Antibody variants against a fungal ubiquitin-like domain

A glutamine on a loop of the target, a ubiquitin-like domain-containing protein from leotiomyceta, sits where the heavy and light chains of a designed antibody Fv meet. Nearby, a target helix presents a lysine to the light chain.

Target: MSDNGSPNVQQKPEEGQSEHLNIKVTDNNNEVFFKIKRTTALGKLMNAFCDRQGKNISSVRFLFDGQRVTAQDNPDTLDMQDGDTLEVHQEQIGGGC

Starting design: VH: QVQLQESGPGLVKPSETLSLTCTVSGFSISRSNWHWVRQAPGKGLEWLGVIDESGKTYYNTPFTSRLTISVDTSKNQFSLKLSSVTAADTAVYYCARADRIKLDHWGQGTLVTVSS VL: EIVLTQSPDFQSVTPKEKVTITCRASQSIDDALHWYQQKPDQSPKLLIKHASTLESGIPSRFSGSGSGTDFTLTINSLEAEDAATYYCQQYEENAWTFGQGTKLEIK

A model of the two together, with the target as the first chain:
Amino acid sequence: MSDNGSPNVQQKPEEGQSEHLNIKVTDNNNEVFFKIKRTTALGKLMNAFCDRQGKNISSVRFLFDGQRVTAQDNPDTLDMQDGDTLEVHQEQIGGGC
Amino acid sequence: QVQLQESGPGLVKPSETLSLTCTVSGFSISRSNWHWVRQAPGKGLEWLGVIDESGKTYYNTPFTSRLTISVDTSKNQFSLKLSSVTAADTAVYYCARADRIKLDHWGQGTLVTVSS
Amino acid sequence: EIVLTQSPDFQSVTPKEKVTITCRASQSIDDALHWYQQKPDQSPKLLIKHASTLESGIPSRFSGSGSGTDFTLTINSLEAEDAATYYCQQYEENAWTFGQGTKLEIK
Repeated sequence: MSDNGSPNVQQKPEEGQSEHLNIKVTDNNNEVFFKIKRTTALGKLMNAFCDRQGKNISSVRFLFDGQRVTAQDNPDTLDMQDGDTLEVHQEQIGGGC
Repeated sequence: QVQLQESGPGLVKPSETLSLTCTVSGFSISRSNWHWVRQAPGKGLEWLGVIDESGKTYYNTPFTSRLTISVDTSKNQFSLKLSSVTAADTAVYYCARADRIKLDHWGQGTLVTVSS
Repeated sequence: EIVLTQSPDFQSVTPKEKVTITCRASQSIDDALHWYQQKPDQSPKLLIKHASTLESGIPSRFSGSGSGTDFTLTINSLEAEDAATYYCQQYEENAWTFGQGTKLEIK
């Protein structure tokens, strides 16, 4: 090895650093835990949650720190930490106007 | 009843900006994710990028410096701009709606040719 | 980037035969894979979602299977209208990718 704390080692994975996070997904009644990579699109997680709960994916929204999560978000883009929580809420049902 | 229709010039000169608009009817543009996908003649599908209901965008890596996707909610439209085009950008361009993770509605596609 | 490699690139098929198309991902994507059909001069149409779930309105002769890296689209008892190009697509990561396509033609 060479440079401790050097910018030149930023591209190498550090030993002992987990590339997966444990994410809790919860609604008012249920909790489901997912282990995903920091680069895994959260759309995959949202779909899996809805399938397990018998929910229509379009009828709910997912929030992280009060902000809507989109299918193209991932733990890296949201700066999530191991053990973080996504909250699931009902979408408002109505006409598009 | 959701319908998408691409519009814009069919011919663009090299080094110029390709500009397309997708008009959405039967659904509010503020309630879904909106994608652009292209297909060069005789080739496969290539995902370009998305704009979500909050206005956040994600662009496929080769296009991050050249691609802009935007929304005009007052016209229920979203747009694509691709700068510095070359002949390699000749393709049929599709707009599409995603129910988060699946492209369930597609426009008819519009051919854009990049040629002098 | 997750690369999806389909097989075969092209296949001539006889009506009423069973047809199998494969898609291999360069890394595990669990079941984060869709299949699309594109008939000549038409927009793509979603057939199979989440590797194995049939989209509403799609005939039951279509089915999907697989998880991880190896996925299969099956058409049981091919019909002439199934002549099309088929694409797999992954949504495991932010940058979605498509396979290169498999073209089916009727003999």

All structures and binding effects here come from computer predictions, not measurements. Antibody residues carry H: for the heavy chain or L: for the light, and target residues have no prefix. Numbering runs sequentially along each chain. Each design is made from, and compared with, the best so far, called the parent.

Serine in place of H:Arg31, together with methionine in place of L:Asn94, is expected to improve binding. The arginine in CDR-H1 only grazes Gln92, and serine makes no lasting contact. In CDR-L3, methionine gives up the asparagine's hydrogen bonds to Gln72 but lies against both Gln72 and Ala41, while L:Glu92 gains a salt bridge to Lys37. The added nonpolar contact may help, though neither mutation can be credited alone. This design becomes the parent.

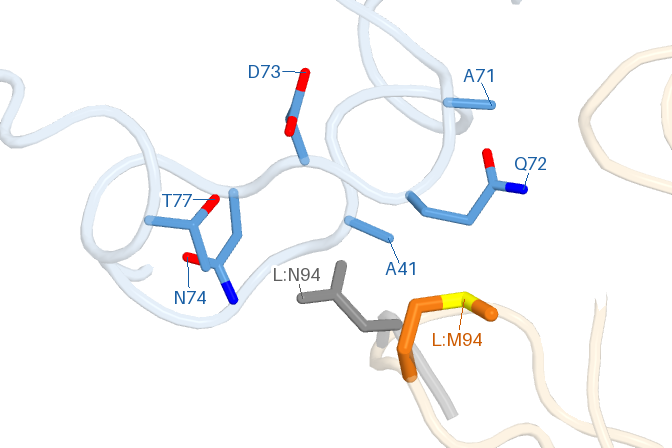
Methionine (orange) in place of L:Asn94 (gray), with target residues including Ala41 and Gln72 in blue. These views use one predicted model apiece and draw its polar contacts as dashes; the text counts only contacts that most of the models share.

With histidine in place of H:Tyr58 and valine in place of L:Ala32, the complex is predicted to form far less readily. In the parent, the CDR-H2 tyrosine rests against Gln72 and the CDR-L1 alanine against Lys44. The variant cannot be placed reliably on the target, so a smaller ring at Gln72 and crowding at Lys44 are only possible causes.

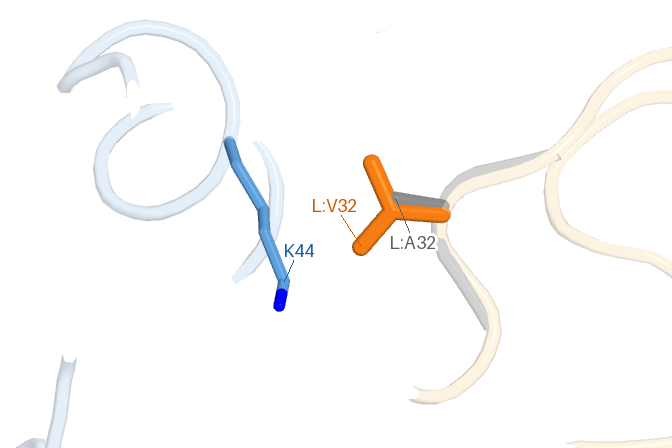
Valine in place of L:Ala32 beside Lys44, overlaid on the parent's pose.

With leucine in place of H:Ile101, predicted affinity falls sharply. This CDR-H3 isoleucine sits on the target helix at Gly43 and Asn47, and the leucine variant has no dependable bound structure. Since the two side chains match in size and are both nonpolar, the fit probably depends on where they branch.

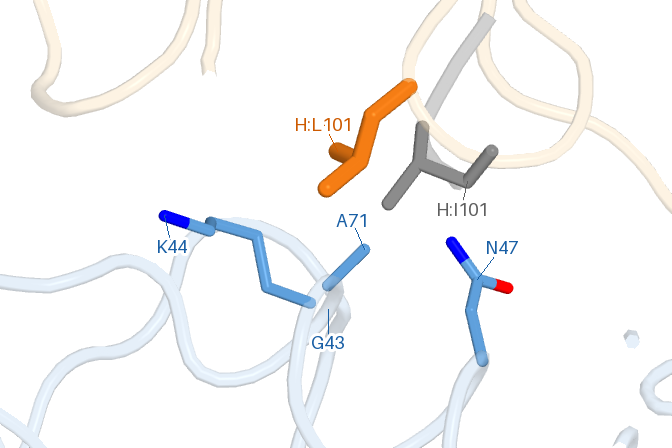
Leucine in place of H:Ile101, near Gly43, Lys44, Asn47 and Ala71.

Glutamate in place of L:Ala32 is computed to be far worse than the parent. An acid next to Lys44 might seem a natural partner, but no trustworthy pose emerges. The space that alanine fills against the lysine may be too tight for a longer, charged group.

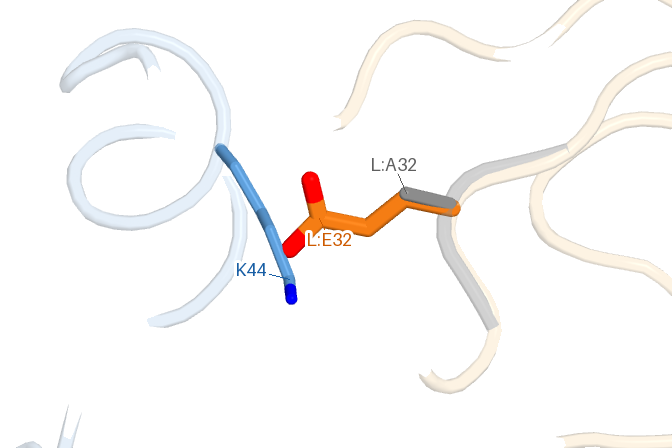
Glutamate in place of L:Ala32 beside Lys44, overlaid on the parent's pose.

Introduced into the parent, aspartate in place of H:Asn33 and serine in place of L:Glu93 produce a modelled loss in binding. Either residue at H:33, in CDR-H1, only brushes Ala71 and Gln72. The CDR-L3 glutamate forms a salt bridge with Lys37 and a hydrogen bond with Thr39, and the short, neutral serine keeps neither. That seems the likelier cause, although H:Asp52 also lets go of Thr70, and H:Arg100 loses its hydrogen bond to Ile57.

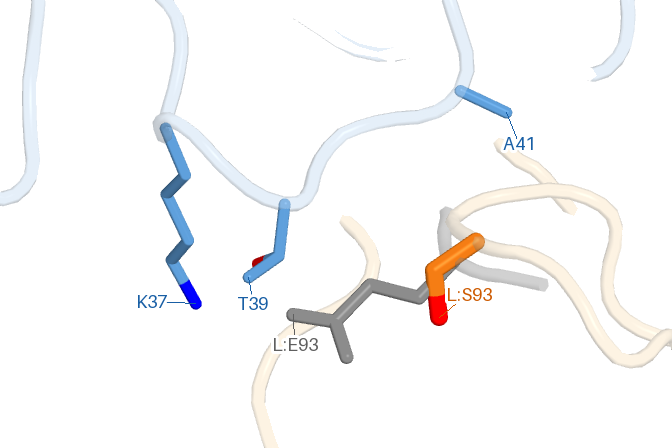
Serine in place of L:Glu93, near Lys37, Thr39 and Ala41.

Asparagine in place of H:Ile101 is expected to weaken binding greatly. Where this variant would sit is uncertain. Glycine leaves a helix backbone exposed, and a polar amide is plausibly a poor substitute for the hydrocarbon covering Gly43.

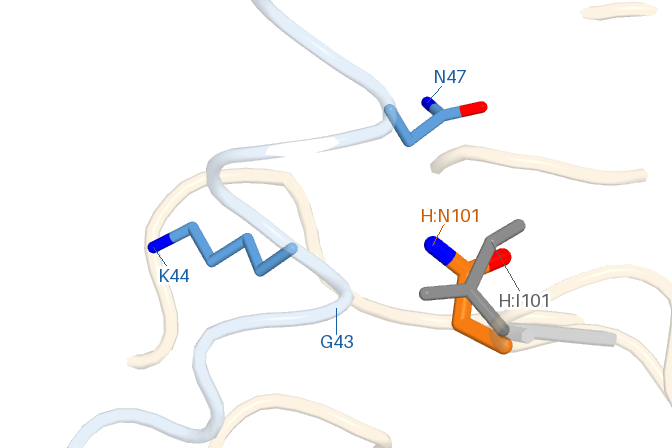
Asparagine in place of H:Ile101 near Gly43, Lys44 and Asn47, overlaid on the parent's pose.

With phenylalanine in place of H:Asp52 and lysine in place of L:Glu93, the modelled complex forms much less readily. The parent's CDR-H2 aspartate hydrogen-bonds to Thr70, which a phenyl ring cannot do, and lysine would put a positive charge where glutamate pairs with Lys37. Either could be responsible, and there is no reliable structure to consult.

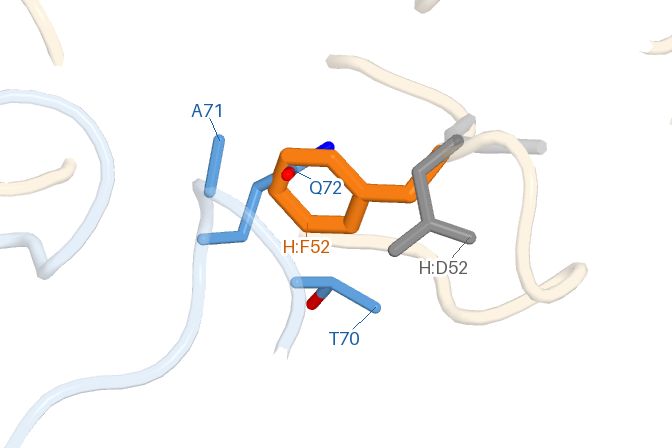
Phenylalanine in place of H:Asp52 near Thr70, Ala71 and Gln72, overlaid on the parent's pose.

Given tyrosine in place of H:Val50 and aspartate in place of L:Met94, affinity is predicted to drop steeply. The CDR-H2 valine and the methionine both touch Gln72, and the methionine also reaches Ala41. Adding bulk and charge around the glutamine may spoil its fit, but the new contacts remain unresolved.

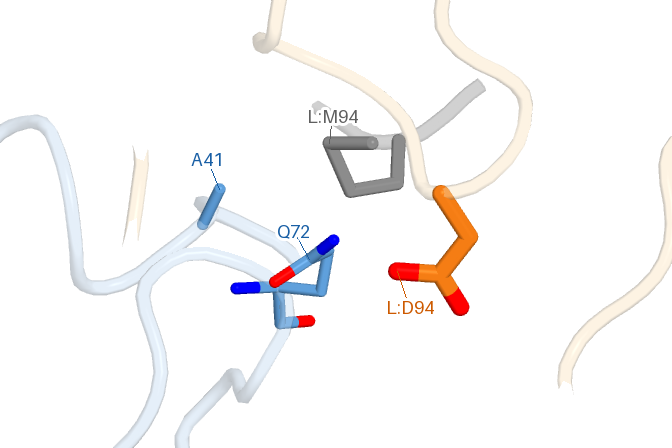
Aspartate in place of L:Met94, near Ala41 and Gln72.

Phenylalanine in place of H:Arg100 is computed to be better than the parent. The CDR-H3 arginine touches Met46, Ile57 and Ala71 and hydrogen-bonds to the Ile57 backbone, but holds its charge near the similarly charged Arg68. Phenylalanine forfeits the hydrogen bond, keeps the other contacts and extends to Gly43 and Asn47. A neutral ring probably suits this largely nonpolar patch while relieving repulsion. Elsewhere, L:Gln27 gains a hydrogen bond to Lys37. This design becomes the parent.

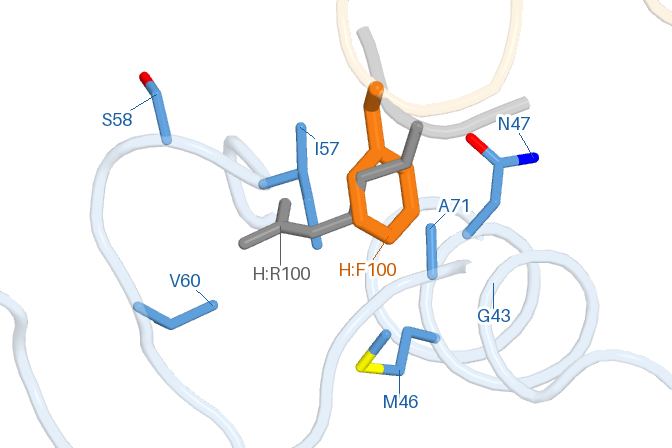
Phenylalanine in place of H:Arg100, near Gly43, Met46, Asn47, Ile57 and Ala71.

In the new parent, glycine in place of H:Lys56 produces a large predicted loss in binding. This CDR-H2 lysine makes a salt bridge to Asp73 and, through its backbone, a hydrogen bond to Gln72. Glycine holds neither, and the antibody shifts on the target. Both the missing charge and a looser loop could contribute.

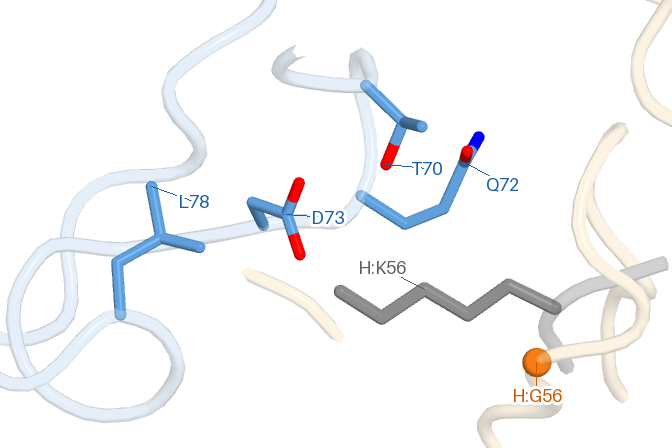
Glycine in place of H:Lys56, near Thr70, Gln72, Asp73 and Leu78.

Aspartate in place of L:Met94, now alone, is expected to weaken binding considerably. It makes hydrogen bonds with Gln72 and Asn74 but loses Ala41, and L:Gln27, L:Glu92 and L:Glu93 all lose their bonds to Lys37. The new polar contacts apparently cannot make up for what methionine supports.

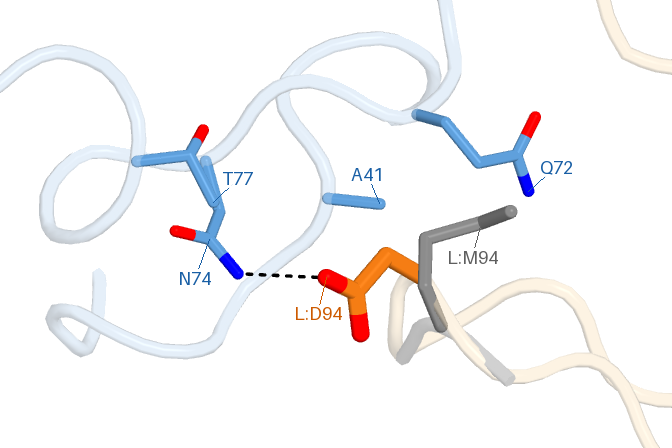
Aspartate in place of L:Met94 near Ala41, Gln72 and Asn74, with the parent overlaid on the new pose.

With serine in place of H:Ile101, the complex is predicted to form far less readily. Serine hydrogen-bonds to Asn47 but no longer fills the space against Gly43 and Asn47. Taken with leucine and asparagine, this suggests that the helix needs both the shape and the nonpolar surface of isoleucine.

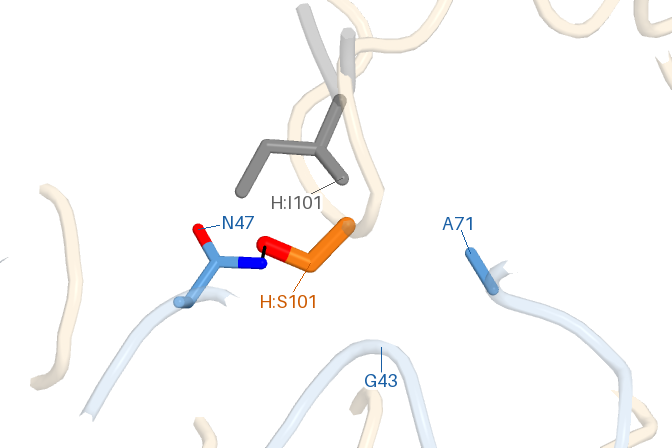
Serine in place of H:Ile101, near Gly43, Asn47 and Ala71.

If asparagine in place of H:Ile101 is combined with glutamine in place of L:Ala32, computed affinity decreases greatly. Both original residues lie against the target helix, and the variant finds no convincing position. Asparagine alone fares badly in the earlier parent, so the glutamine's share is unknown.

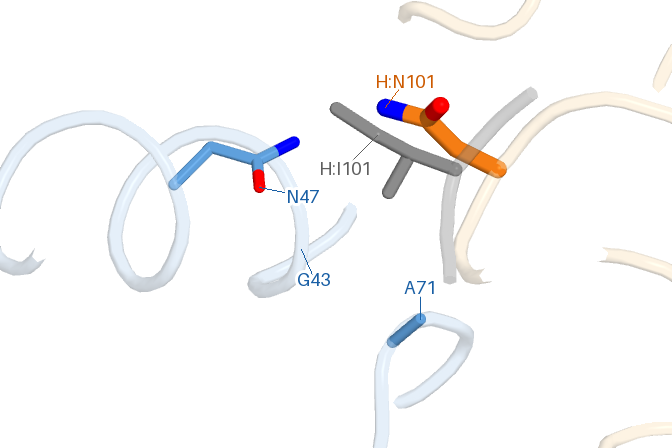
Asparagine in place of H:Ile101, near Gly43, Asn47 and Ala71.

Phenylalanine in place of H:Asp52, with arginine in place of H:Phe100, is predicted to be far worse than the parent. The pair removes the aspartate that bonds to Thr70 and Gln72, along with the ring covering Met46 and Ile57. Both losses may matter, but the bound arrangement is too uncertain to tell.

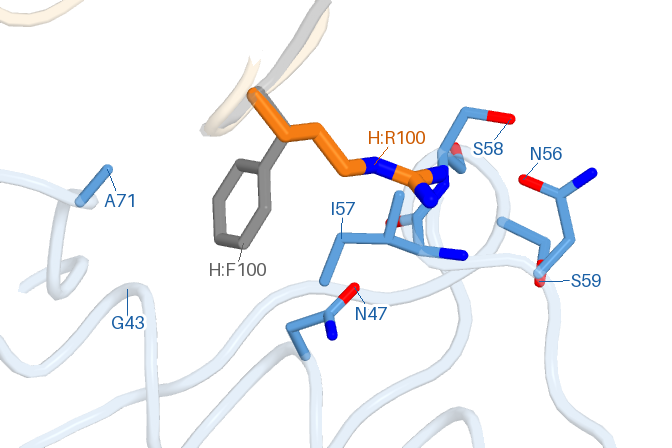
Arginine in place of H:Phe100 near Gly43, Asn47, Ile57 and Ala71, overlaid on the parent's pose.

Introduced together, glycine in place of H:Glu53 and threonine in place of L:Met94 produce a large modelled loss in binding. In CDR-H2, only a marginal contact with Arg68 goes with the glutamate. Threonine behaves much like aspartate at L:94, bonding to Gln72 and Asn74 while the Ala41 contact and the light chain's bonds to Lys37 disappear. The resemblance points to threonine, though glycine may also loosen its own loop.

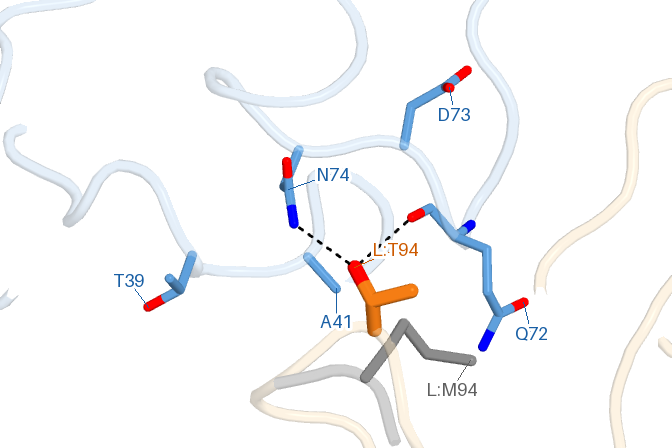
Threonine in place of L:Met94, near Ala41, Gln72, Asp73 and Asn74.

Leucine in place of H:Asp52 is expected to weaken binding severely. It branches like aspartate, but its side chain cannot hydrogen-bond to Thr70 or Gln72, and no well-defined complex results. A need for a small polar group would also fit both designs with phenylalanine here.

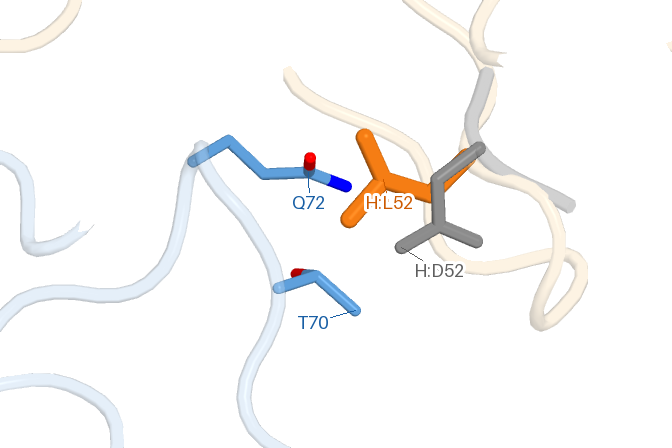
Leucine in place of H:Asp52 near Thr70 and Gln72, overlaid on the parent's pose.

With tyrosine in place of L:Glu92, the computed complex forms much less readily. This CDR-L3 position keeps its hydrogen bond to Thr40 and its backbone pairing with Ala41. Its salt bridges to Lys37 and Lys44 vanish, however, as does the one from L:Glu93 to Lys37, so the negative charge appears to be what matters.

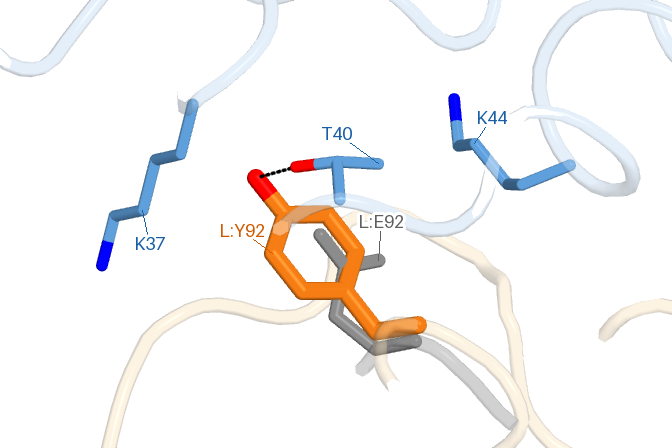
Tyrosine in place of L:Glu92, near Lys37, Thr40 and Lys44.

The best design overall carries serine in place of H:Arg31, phenylalanine in place of H:Arg100 and methionine in place of L:Asn94. It is predicted to bind far better than the start, with moderate confidence in its modelled interface.

Final design: VH: QVQLQESGPGLVKPSETLSLTCTVSGFSISSSNWHWVRQAPGKGLEWLGVIDESGKTYYNTPFTSRLTISVDTSKNQFSLKLSSVTAADTAVYYCARADFIKLDHWGQGTLVTVSS VL: EIVLTQSPDFQSVTPKEKVTITCRASQSIDDALHWYQQKPDQSPKLLIKHASTLESGIPSRFSGSGSGTDFTLTINSLEAEDAATYYCQQYEEMAWTFGQGTKLEIK

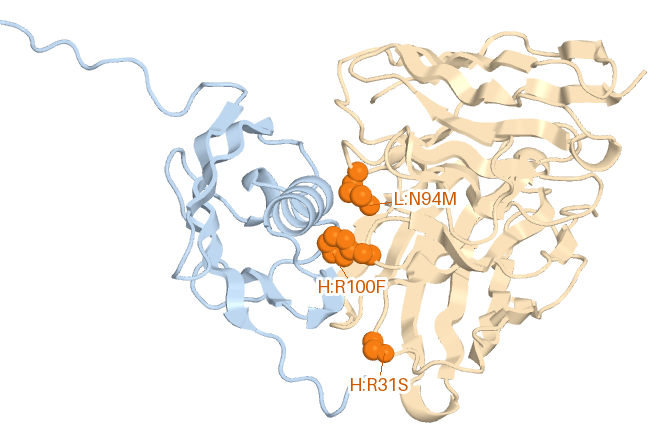
The whole final complex, with the target pale blue, the antibody pale orange and side chains that differ from the start as orange spheres.

Against this target, the predictions favor closely fitted nonpolar side chains along the helix: phenylalanine at H:100 over Met46 and Ile57, isoleucine at H:101 over Gly43 and Asn47, and a small alanine at L:32 beside Lys44. Around Gln72, they favor aspartate at H:52 for hydrogen bonding and methionine at L:94 to reach Ala41. H:Val50 and H:Tyr58 also flank that glutamine, though neither is tested alone.

They also favor complementary charges, with glutamates at L:92 and probably L:93 facing the patch formed by Lys37 and Lys44, and lysine at H:56 facing Asp73. The changes they count against are removing those charges, placing arginine near Arg68, enlarging L:32, making H:52 nonpolar, reshaping H:101, and trading snug nonpolar contact for extra hydrogen bonds.